# Nanobody edits against a Caulobacter DUF4214 protein

A binder at this site had to cover nonpolar side chains while accommodating charges of both signs close by. The target was a DUF4214 domain-containing protein from an unclassified Caulobacter, and its mostly helical site mixed leucines and a phenylalanine with glutamates and arginines. Burying the former is generally favorable, whereas burying the latter is costly unless they find polar partners.

All structures and binding outcomes described here were computed predictions, not measurements. The binder was a 121-residue nanobody, numbered sequentially along its chain rather than by an antibody scheme.

Target sequence: MTAGDRFIQSAPLKARFRDAHERRAYQRALEVARRIVDDPSLLEKGRAFLDRFVKDDPRQRRGYALWIETLRLEPEQVVRLLIADDEQGAFLRETAPVFTTISPDMARQLTSRSA

Starting nanobody: QVQLQESGGGLVQAGGSLRLSCAASGRGPFIFGMGWFRQAPGKEREFVAAITWIAGTTNYADSVKGRFTISRDNAKNTVYLQMNSLKPEDTAVYYCAADFIGSGGLESDYWGQGTQVTVSS

Here is the predicted structure of the unmutated complex.
Amino acid sequence: MTAGDRFIQSAPLKARFRDAHERRAYQRALEVARRIVDDPSLLEKGRAFLDRFVKDDPRQRRGYALWIETLRLEPEQVVRLLIADDEQGAFLRETAPVFTTISPDMARQLTSRSA
Amino acid sequence: QVQLQESGGGLVQAGGSLRLSCAASGRGPFIFGMGWFRQAPGKEREFVAAITWIAGTTNYADSVKGRFTISRDNAKNTVYLQMNSLKPEDTAVYYCAADFIGSGGLESDYWGQGTQVTVSS
Repeated sequence: MTAGDRFIQSAPLKARFRDAHERRAYQRALEVARRIVDDPSLLEKGRAFLDRFVKDDPRQRRGYALWIETLRLEPEQVVRLLIADDEQGAFLRETAPVFTTISPDMARQLTSRSA
Repeated sequence: QVQLQESGGGLVQAGGSLRLSCAASGRGPFIFGMGWFRQAPGKEREFVAAITWIAGTTNYADSVKGRFTISRDNAKNTVYLQMNSLKPEDTAVYYCAADFIGSGGLESDYWGQGTQVTVSS
């Protein structure tokens, strides 16, 4: 069992969803969080994404403002915010930069299992 | 509607201290950050200090570094400005400002009505 697996098992997780789309998006975020706990260097890929795609675009900079600030935190704090069951967590999940690739099949597997 | 309410202004002698407060209220705001600007008579409004809500990242104007300290209480949606070693040049109306995160991202340019700070020599 990896550190990421232990983090997900112990975290207070979102349990209620408006629809299947929201549930699948949350399951993808859980896998992203698990991978970041196992490999914090994935946060650097997210920072590189932001540096490349938003640096000269005021609209993109405004849309990613929360992520730019959130990526100043320690990795464990970042992942806790990403999976939090609140408005801030939902906004972070909807606007997340690319940290790693989650296949559609993996996302479906996560949805069908309890954890 | 969002409301920003400043307090703590007043008259103080040079070398003295004041603590300003600004509380955000109204719709349940999702605050990105808060800060302070000031405007002396006949001058343009100038930046003083700001703090972000998540990471607590602070910024200060050079003219106040080492004398002023900004802090926040996230539970109360409140920002504070501790002003020490006050000088007559600090005399101004101090305005609270806030940025929020809404459905379209960062929303800026929310302002309080101002509180007067007067520093006598």

The starting model used all three binding loops: CDR1 (Phe30, Phe32), CDR2 (Thr52, Ile54, Ala55, Thr57) and CDR3 (Ile101). Every edit below was made to the nanobody, and each design was compared with the working design, the best one up to that point.

## Design 1: Thr57Asp + Gly102Asp

Thr57Asp + Gly102Asp was predicted to bind far more weakly than the starting nanobody. In CDR2, Thr57 had hydrogen-bonded to the target's Glu69 and Arg72, while Gly102 in CDR3 had only grazed its Phe91. Aspartate cannot ordinarily donate a hydrogen bond and may have repelled Glu69, but no dependable pose emerged, and the two edits could not be separated.

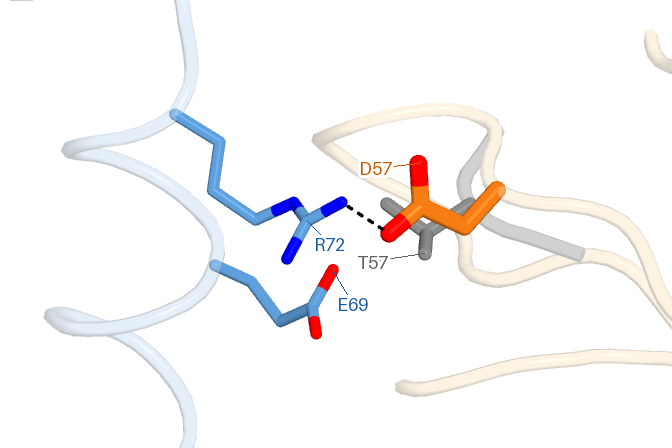
Thr57Asp beside target Glu69 and Arg72, with the old side chain gray, the new one orange and target residues blue. Each close-up shows one of several predicted models, with close polar atoms joined by dashes; the description keeps to bonds found in a majority of the models.

## Design 2: Phe30Tyr + Ile54Gln

Predicted binding was sharply reduced by Phe30Tyr + Ile54Gln. Phe30 had rested against the target's Leu66, Gln88 and Phe91, and Ile54 against its Leu66, Leu73 and Gln88. Both edits brought polar groups to a largely greasy patch, a plausible cost, although the variant's placement was too uncertain to confirm it.

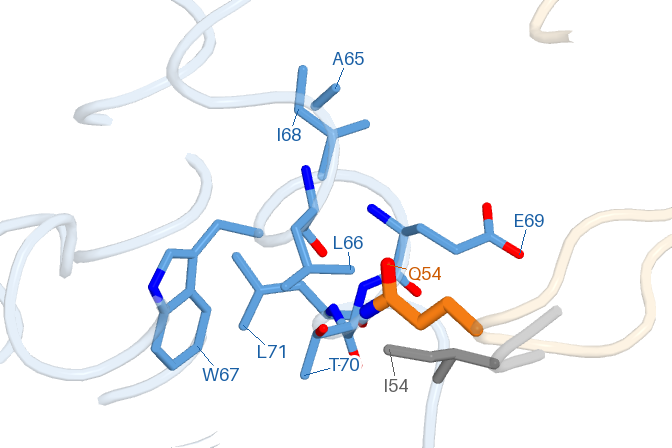
Ile54Gln, laid onto the earlier design's pose, with target residues Ala65 through Leu71.

## Design 3: Phe32Tyr + Leu106Glu

The Phe32Tyr + Leu106Glu design underperformed in silico. Phe32 had lain across the target's Ala65, Leu66 and Glu69, whereas Leu106 in CDR3 had no lasting contact. Tyrosine's extra hydroxyl may have fitted poorly against that helix, but the pose was unreliable and the new charge could also have contributed.

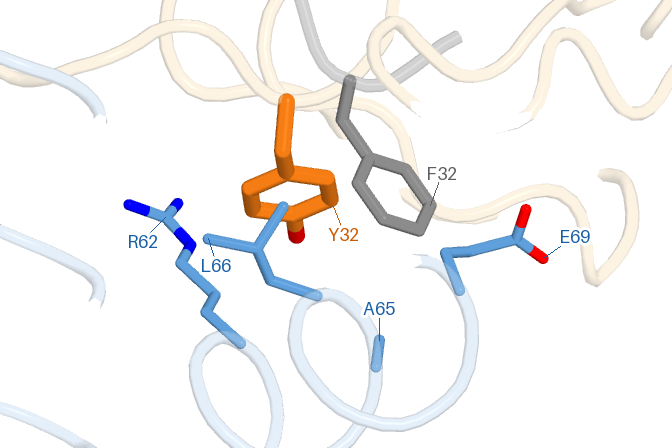
Phe32Tyr with target Arg62, Ala65, Leu66 and Glu69.

## Design 4: Thr57Tyr

On its own, Thr57Tyr was predicted to be very harmful. Tyrosine retained a hydroxyl but held it much farther from the backbone, probably beyond where threonine's had met target Glu69 and Arg72. No credible complex was obtained.

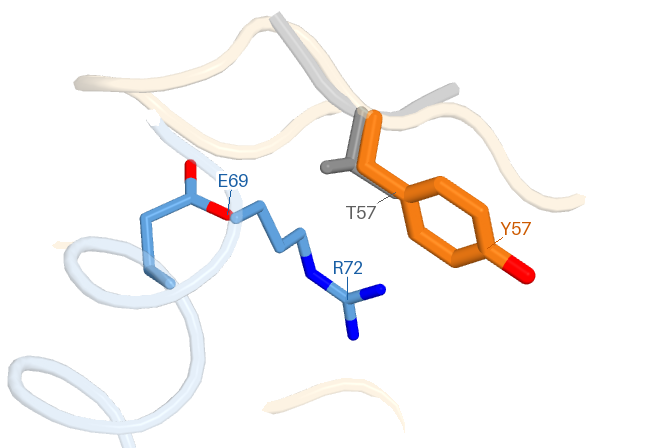
Thr57Tyr with target Glu69 and Arg72.

## Design 5: Phe32Leu + Leu106Asp

Phe32Leu + Leu106Asp lowered predicted binding. Leucine kept position 32 nonpolar but gave up the flat ring that had covered target Ala65, Leu66 and Glu69, so shape may have mattered. Leu106 had no steady partner to lose. The new contacts could not be established, and neither edit was isolated.

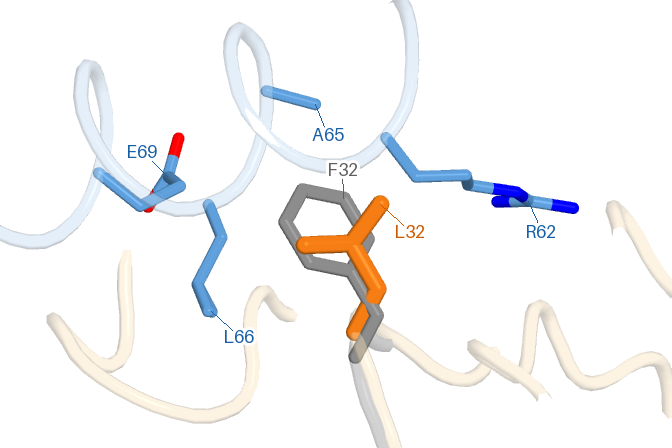
Phe32Leu with target Arg62, Ala65, Leu66 and Glu69.

## Design 6: Phe32Tyr + Thr57Asp

Combining Phe32Tyr + Thr57Asp gave a design that underperformed badly in silico. Both original residues had touched the target's Glu69, one by packing and one by hydrogen bonding. Disturbing that glutamate from two sides may explain why the nanobody found no convincing position.

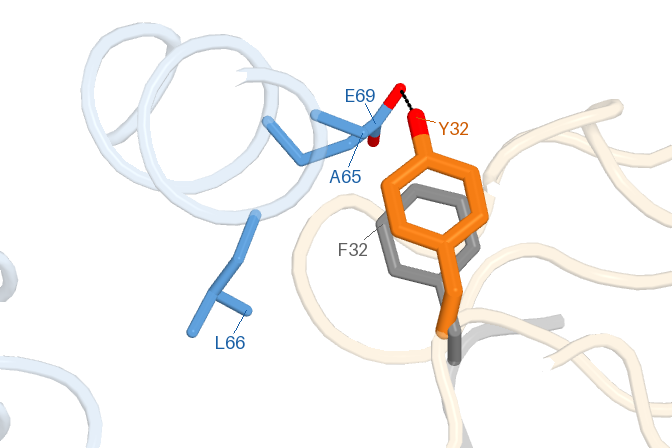
Phe32Tyr with target Ala65, Leu66 and Glu69.

## Design 7: Thr57Trp

With Thr57Trp, the nanobody was predicted to bind much more weakly. A bulky indole replaced the hydroxyl that had engaged target Glu69 and Arg72, and the binding mode became uncertain. Together with the tyrosine result, this suggested that the position needed a compact side chain.

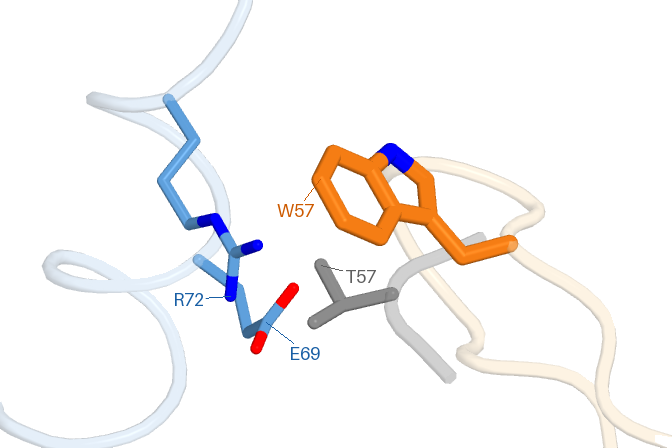
Thr57Trp with target Glu69 and Arg72.

## Design 8: Phe30Asp + Ser108Arg

Phe30Asp + Ser108Arg was predicted to be harmful. The first edit exchanged the ring lying on target Leu66, Gln88 and Phe91 for a short, charged group, and the second changed a CDR3 residue with no consistent contact. Lost nonpolar packing was a likely cause, though no trustworthy pose was available to show it.

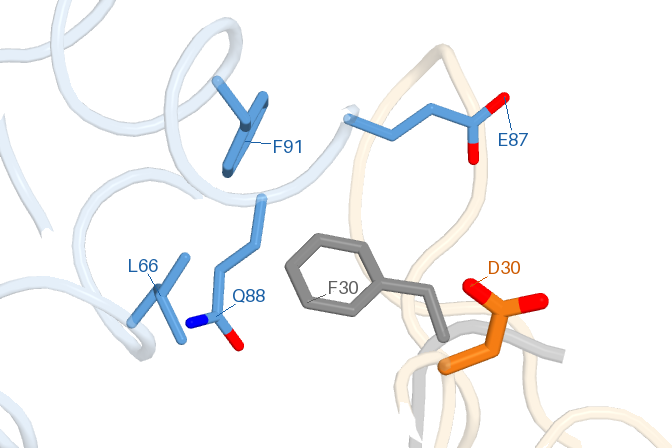
Phe30Asp with target Leu66, Glu87, Gln88 and Phe91.

## Design 9: Ile54Arg + Leu106Ile

Predicted binding fell steeply with Ile54Arg + Leu106Ile. Arginine put a long, charged side chain where isoleucine had nestled against target Leu66 and Leu73. That seemed more disruptive than a conservative swap at the unengaged position 106, but the pair was tested together and its pose remained unresolved.

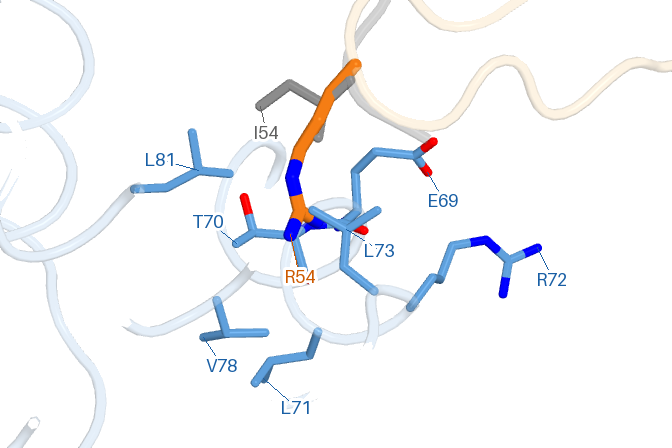
Ile54Arg, laid onto the earlier design's pose, with target Glu69 through Leu73, Val78 and Leu81.

## Design 10: Ala55Glu

The single edit Ala55Glu strongly underperformed in silico. Ala55 had sat against the target's Glu69 and Arg72, with its backbone hydrogen-bonded to Glu69. The variant could not be placed reliably. Glutamate may have been too large for so close an approach, with repulsion from Glu69 adding to the cost.

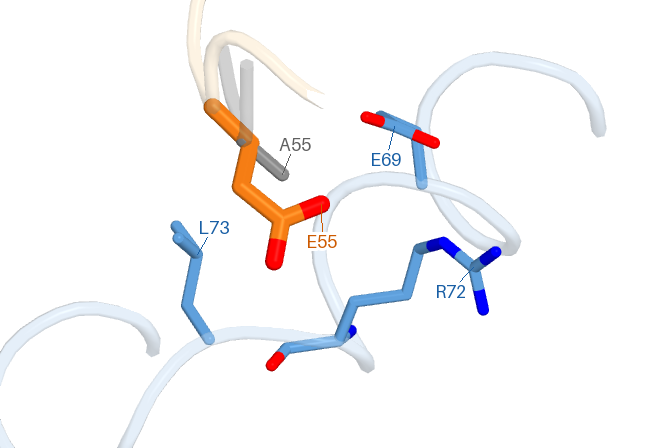
Ala55Glu, laid onto the earlier design's pose, with target Glu69, Arg72 and Leu73.

## Design 11: Phe32Trp + Gly102Ser

Phe32Trp + Gly102Ser was predicted to weaken binding greatly, and it yielded no well-defined complex. Tryptophan may have overfilled phenylalanine's place on target Ala65, Leu66 and Glu69. Alternatively, serine may have restricted CDR3 where glycine had brushed the target's Phe91.

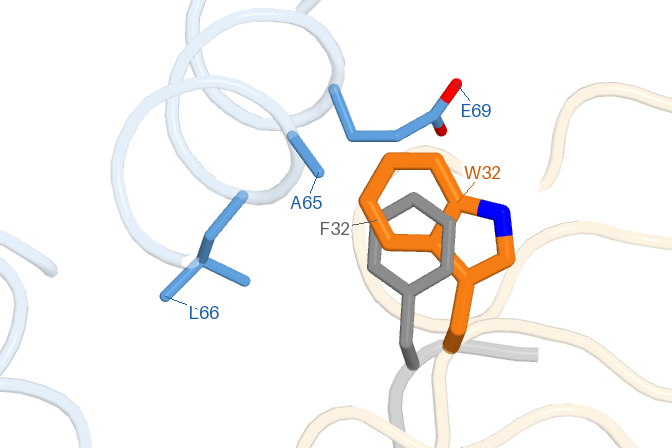
Phe32Trp with target Ala65, Leu66 and Glu69.

## Design 12: Phe30Lys + Ile54Val

A large drop in predicted binding followed Phe30Lys + Ile54Val. Lysine replaced the ring on target Leu66 and Phe91 with a flexible, charged chain, while valine shortened the side chain reaching Leu66 and Leu73. Both could have thinned the hydrophobic contact, though the resulting pose was too doubtful to interpret. The starting nanobody remained the working design.

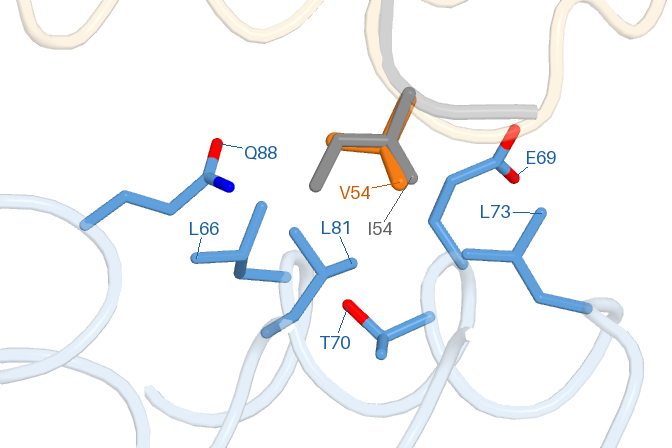
Ile54Val, laid onto the earlier design's pose, with target Leu66, Glu69, Thr70, Leu73, Leu81 and Gln88.

## Design 13: Pro29Gly

Pro29Gly was predicted to bind far more tightly and became the working design. Pro29 in CDR1 had made no steady contact, and Gly29 only lightly touched the target's Glu87, too little to explain the gain. Proline restricts the backbone and lacks an amide hydrogen, so glycine may have let the loop settle better around the neighboring Phe30.

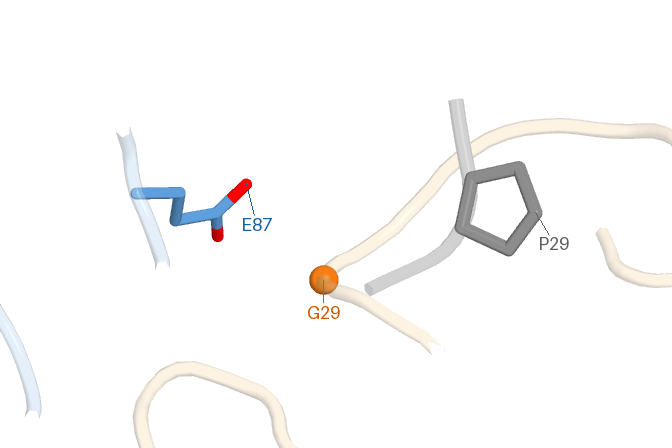
Pro29Gly near target Glu87, with the old binder laid onto the new pose.

## Design 14: Ile101Tyr + Leu106Asp

Ile101Tyr + Leu106Asp outperformed the working design in silico, and both edits were carried forward. Ile101 had contacted target Leu66 and Phe91, whereas Tyr101 lay against Arg62 and Phe91. An aromatic ring can suit both an arginine and another ring, which may have helped.

In the Gly29 background, Leu106 had packed against the target's Arg62 and hydrogen-bonded to it through the backbone. Asp106 kept no regular contact. The gain therefore came despite that loss, and it could not be assigned to either edit alone.

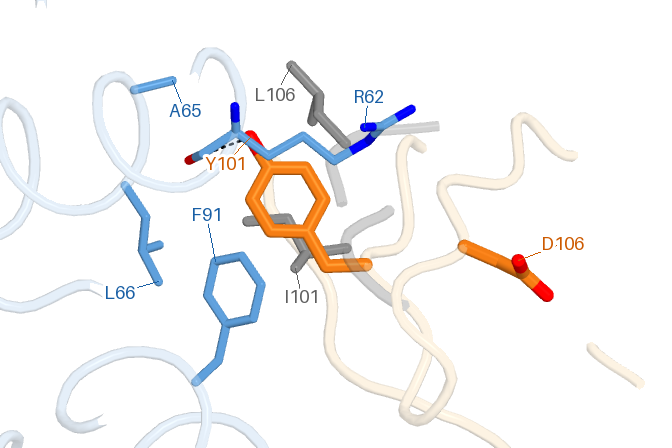
Ile101Tyr + Leu106Asp with target Arg62, Ala65, Leu66 and Phe91.

## Design 15: Ala55Met + Tyr101Gln

Ala55Met + Tyr101Gln was predicted to be severely harmful. Methionine added bulk where alanine had fitted against target Glu69 and Arg72, and glutamine removed the ring that met Arg62 and Phe91. Crowding at position 55 would agree with the earlier glutamate result, but without a reliable pose either edit could have been responsible.

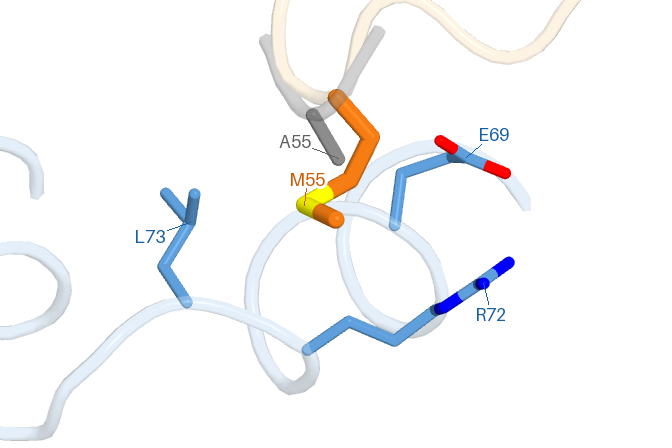
Ala55Met with target Glu69, Arg72 and Leu73.

## Design 16: Thr57Asp

Tested alone, Thr57Asp greatly reduced predicted binding. Asp57 formed a salt bridge with the target's Arg72, replacing threonine's hydrogen bonds to both Arg72 and Glu69. Its neighbors also shifted. The nanobody's Phe32 left Glu69 and touched Arg62, Ala55 lost contact with Arg72, and Ile54 gained packing and a backbone hydrogen bond with Glu69.

The salt bridge apparently did not repay the cost of losing a hydrogen-bond donor and placing a negative charge near Glu69. A charged edit had to suit every nearby charge, not just one partner.

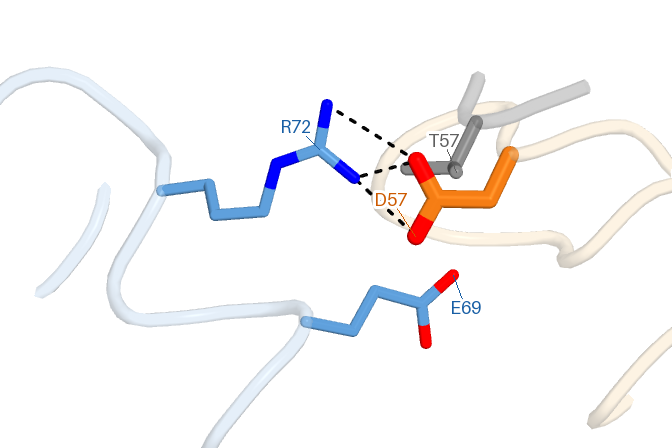
Thr57Asp with target Glu69 and Arg72.

## Design 17: Gly33Ser + Ser108Tyr

Predicted binding improved with Gly33Ser + Ser108Tyr, and this became the working design. Neither position 33 in CDR1 nor position 108 in CDR3 touched the target consistently, before or after, so contacts did not explain the result. An effect on loop shape was possible but unproven.

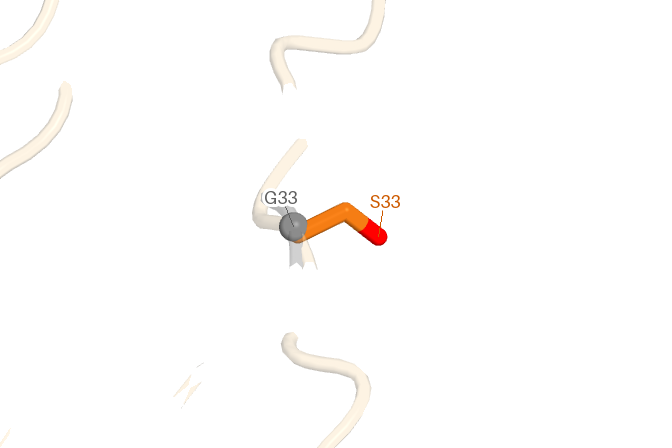
Gly33Ser, with no target residue close enough to be drawn.

## Design 18: Ile31Phe + Ser103Arg

The Ile31Phe + Ser103Arg design underperformed by a wide margin in silico. Ile31 had just skimmed the target's Gln88, and Ser103 its Glu87. The larger replacements may have crowded the interface edge, and arginine might have been repelled by target Arg61 and Arg62. With no clear pose, both explanations stayed tentative.

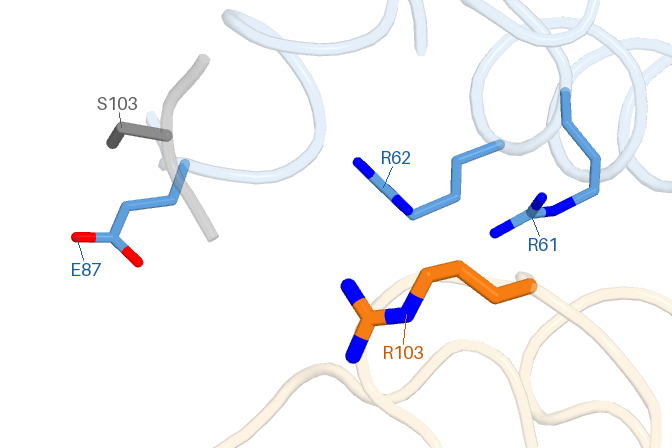
Ser103Arg, laid onto the earlier design's pose, with target Arg61, Arg62 and Glu87.

## The final design

Design 17 was the best overall, carrying Pro29Gly + Gly33Ser + Ile101Tyr + Leu106Asp + Ser108Tyr. It was predicted to bind far more tightly than the starting nanobody, with a confidently modelled interface.

Final nanobody: QVQLQESGGGLVQAGGSLRLSCAASGRGGFIFSMGWFRQAPGKEREFVAAITWIAGTTNYADSVKGRFTISRDNAKNTVYLQMNSLKPEDTAVYYCAADFYGSGGDEYDYWGQGTQVTVSS

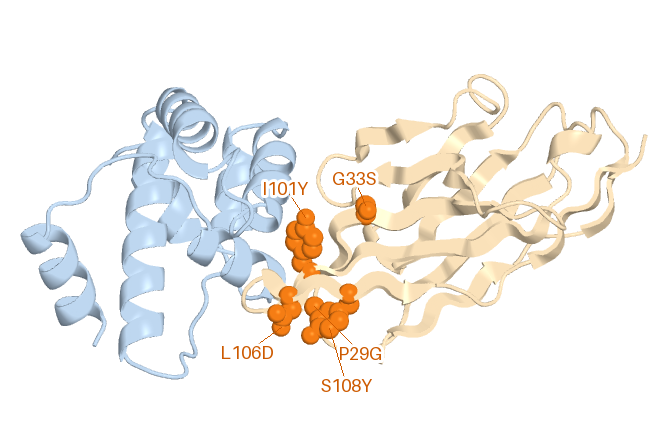
The whole final complex, with the target pale blue, the binder pale orange and side chains that differ from the start shown as orange spheres.

## What the target wanted from a binder

The predictions favored hydrophobic side chains around the target's Leu66. The nanobody's Phe30 covered Leu66, Glu87, Gln88 and Phe91, its Phe32 lay along Ala65, Leu66 and Glu69, and its Ile54 reached Leu66, Leu73, Leu81 and Gln88. Every design that changed one of these three fared worse, although always with another edit present.

Around target Glu69, the predictions favored small, neutral residues. The nanobody's Thr52 and Thr57 supplied hydrogen bonds, and Ala55 fitted against Glu69 and Arg72.

Toward the edges, they favored glycine at position 29, whose backbone hydrogen-bonded to target Glu87 in the final model. The preferred CDR3 set Tyr101 against target Arg62 and Phe91, offered Gly105's backbone to Arg62, and used Glu107 for salt bridges with Arg61 and Arg62.

The choices to avoid, on these predictions, were proline at position 29, acidic or bulky residues at 55 and 57, and probably polar or reshaped side chains at 30, 32 and 54.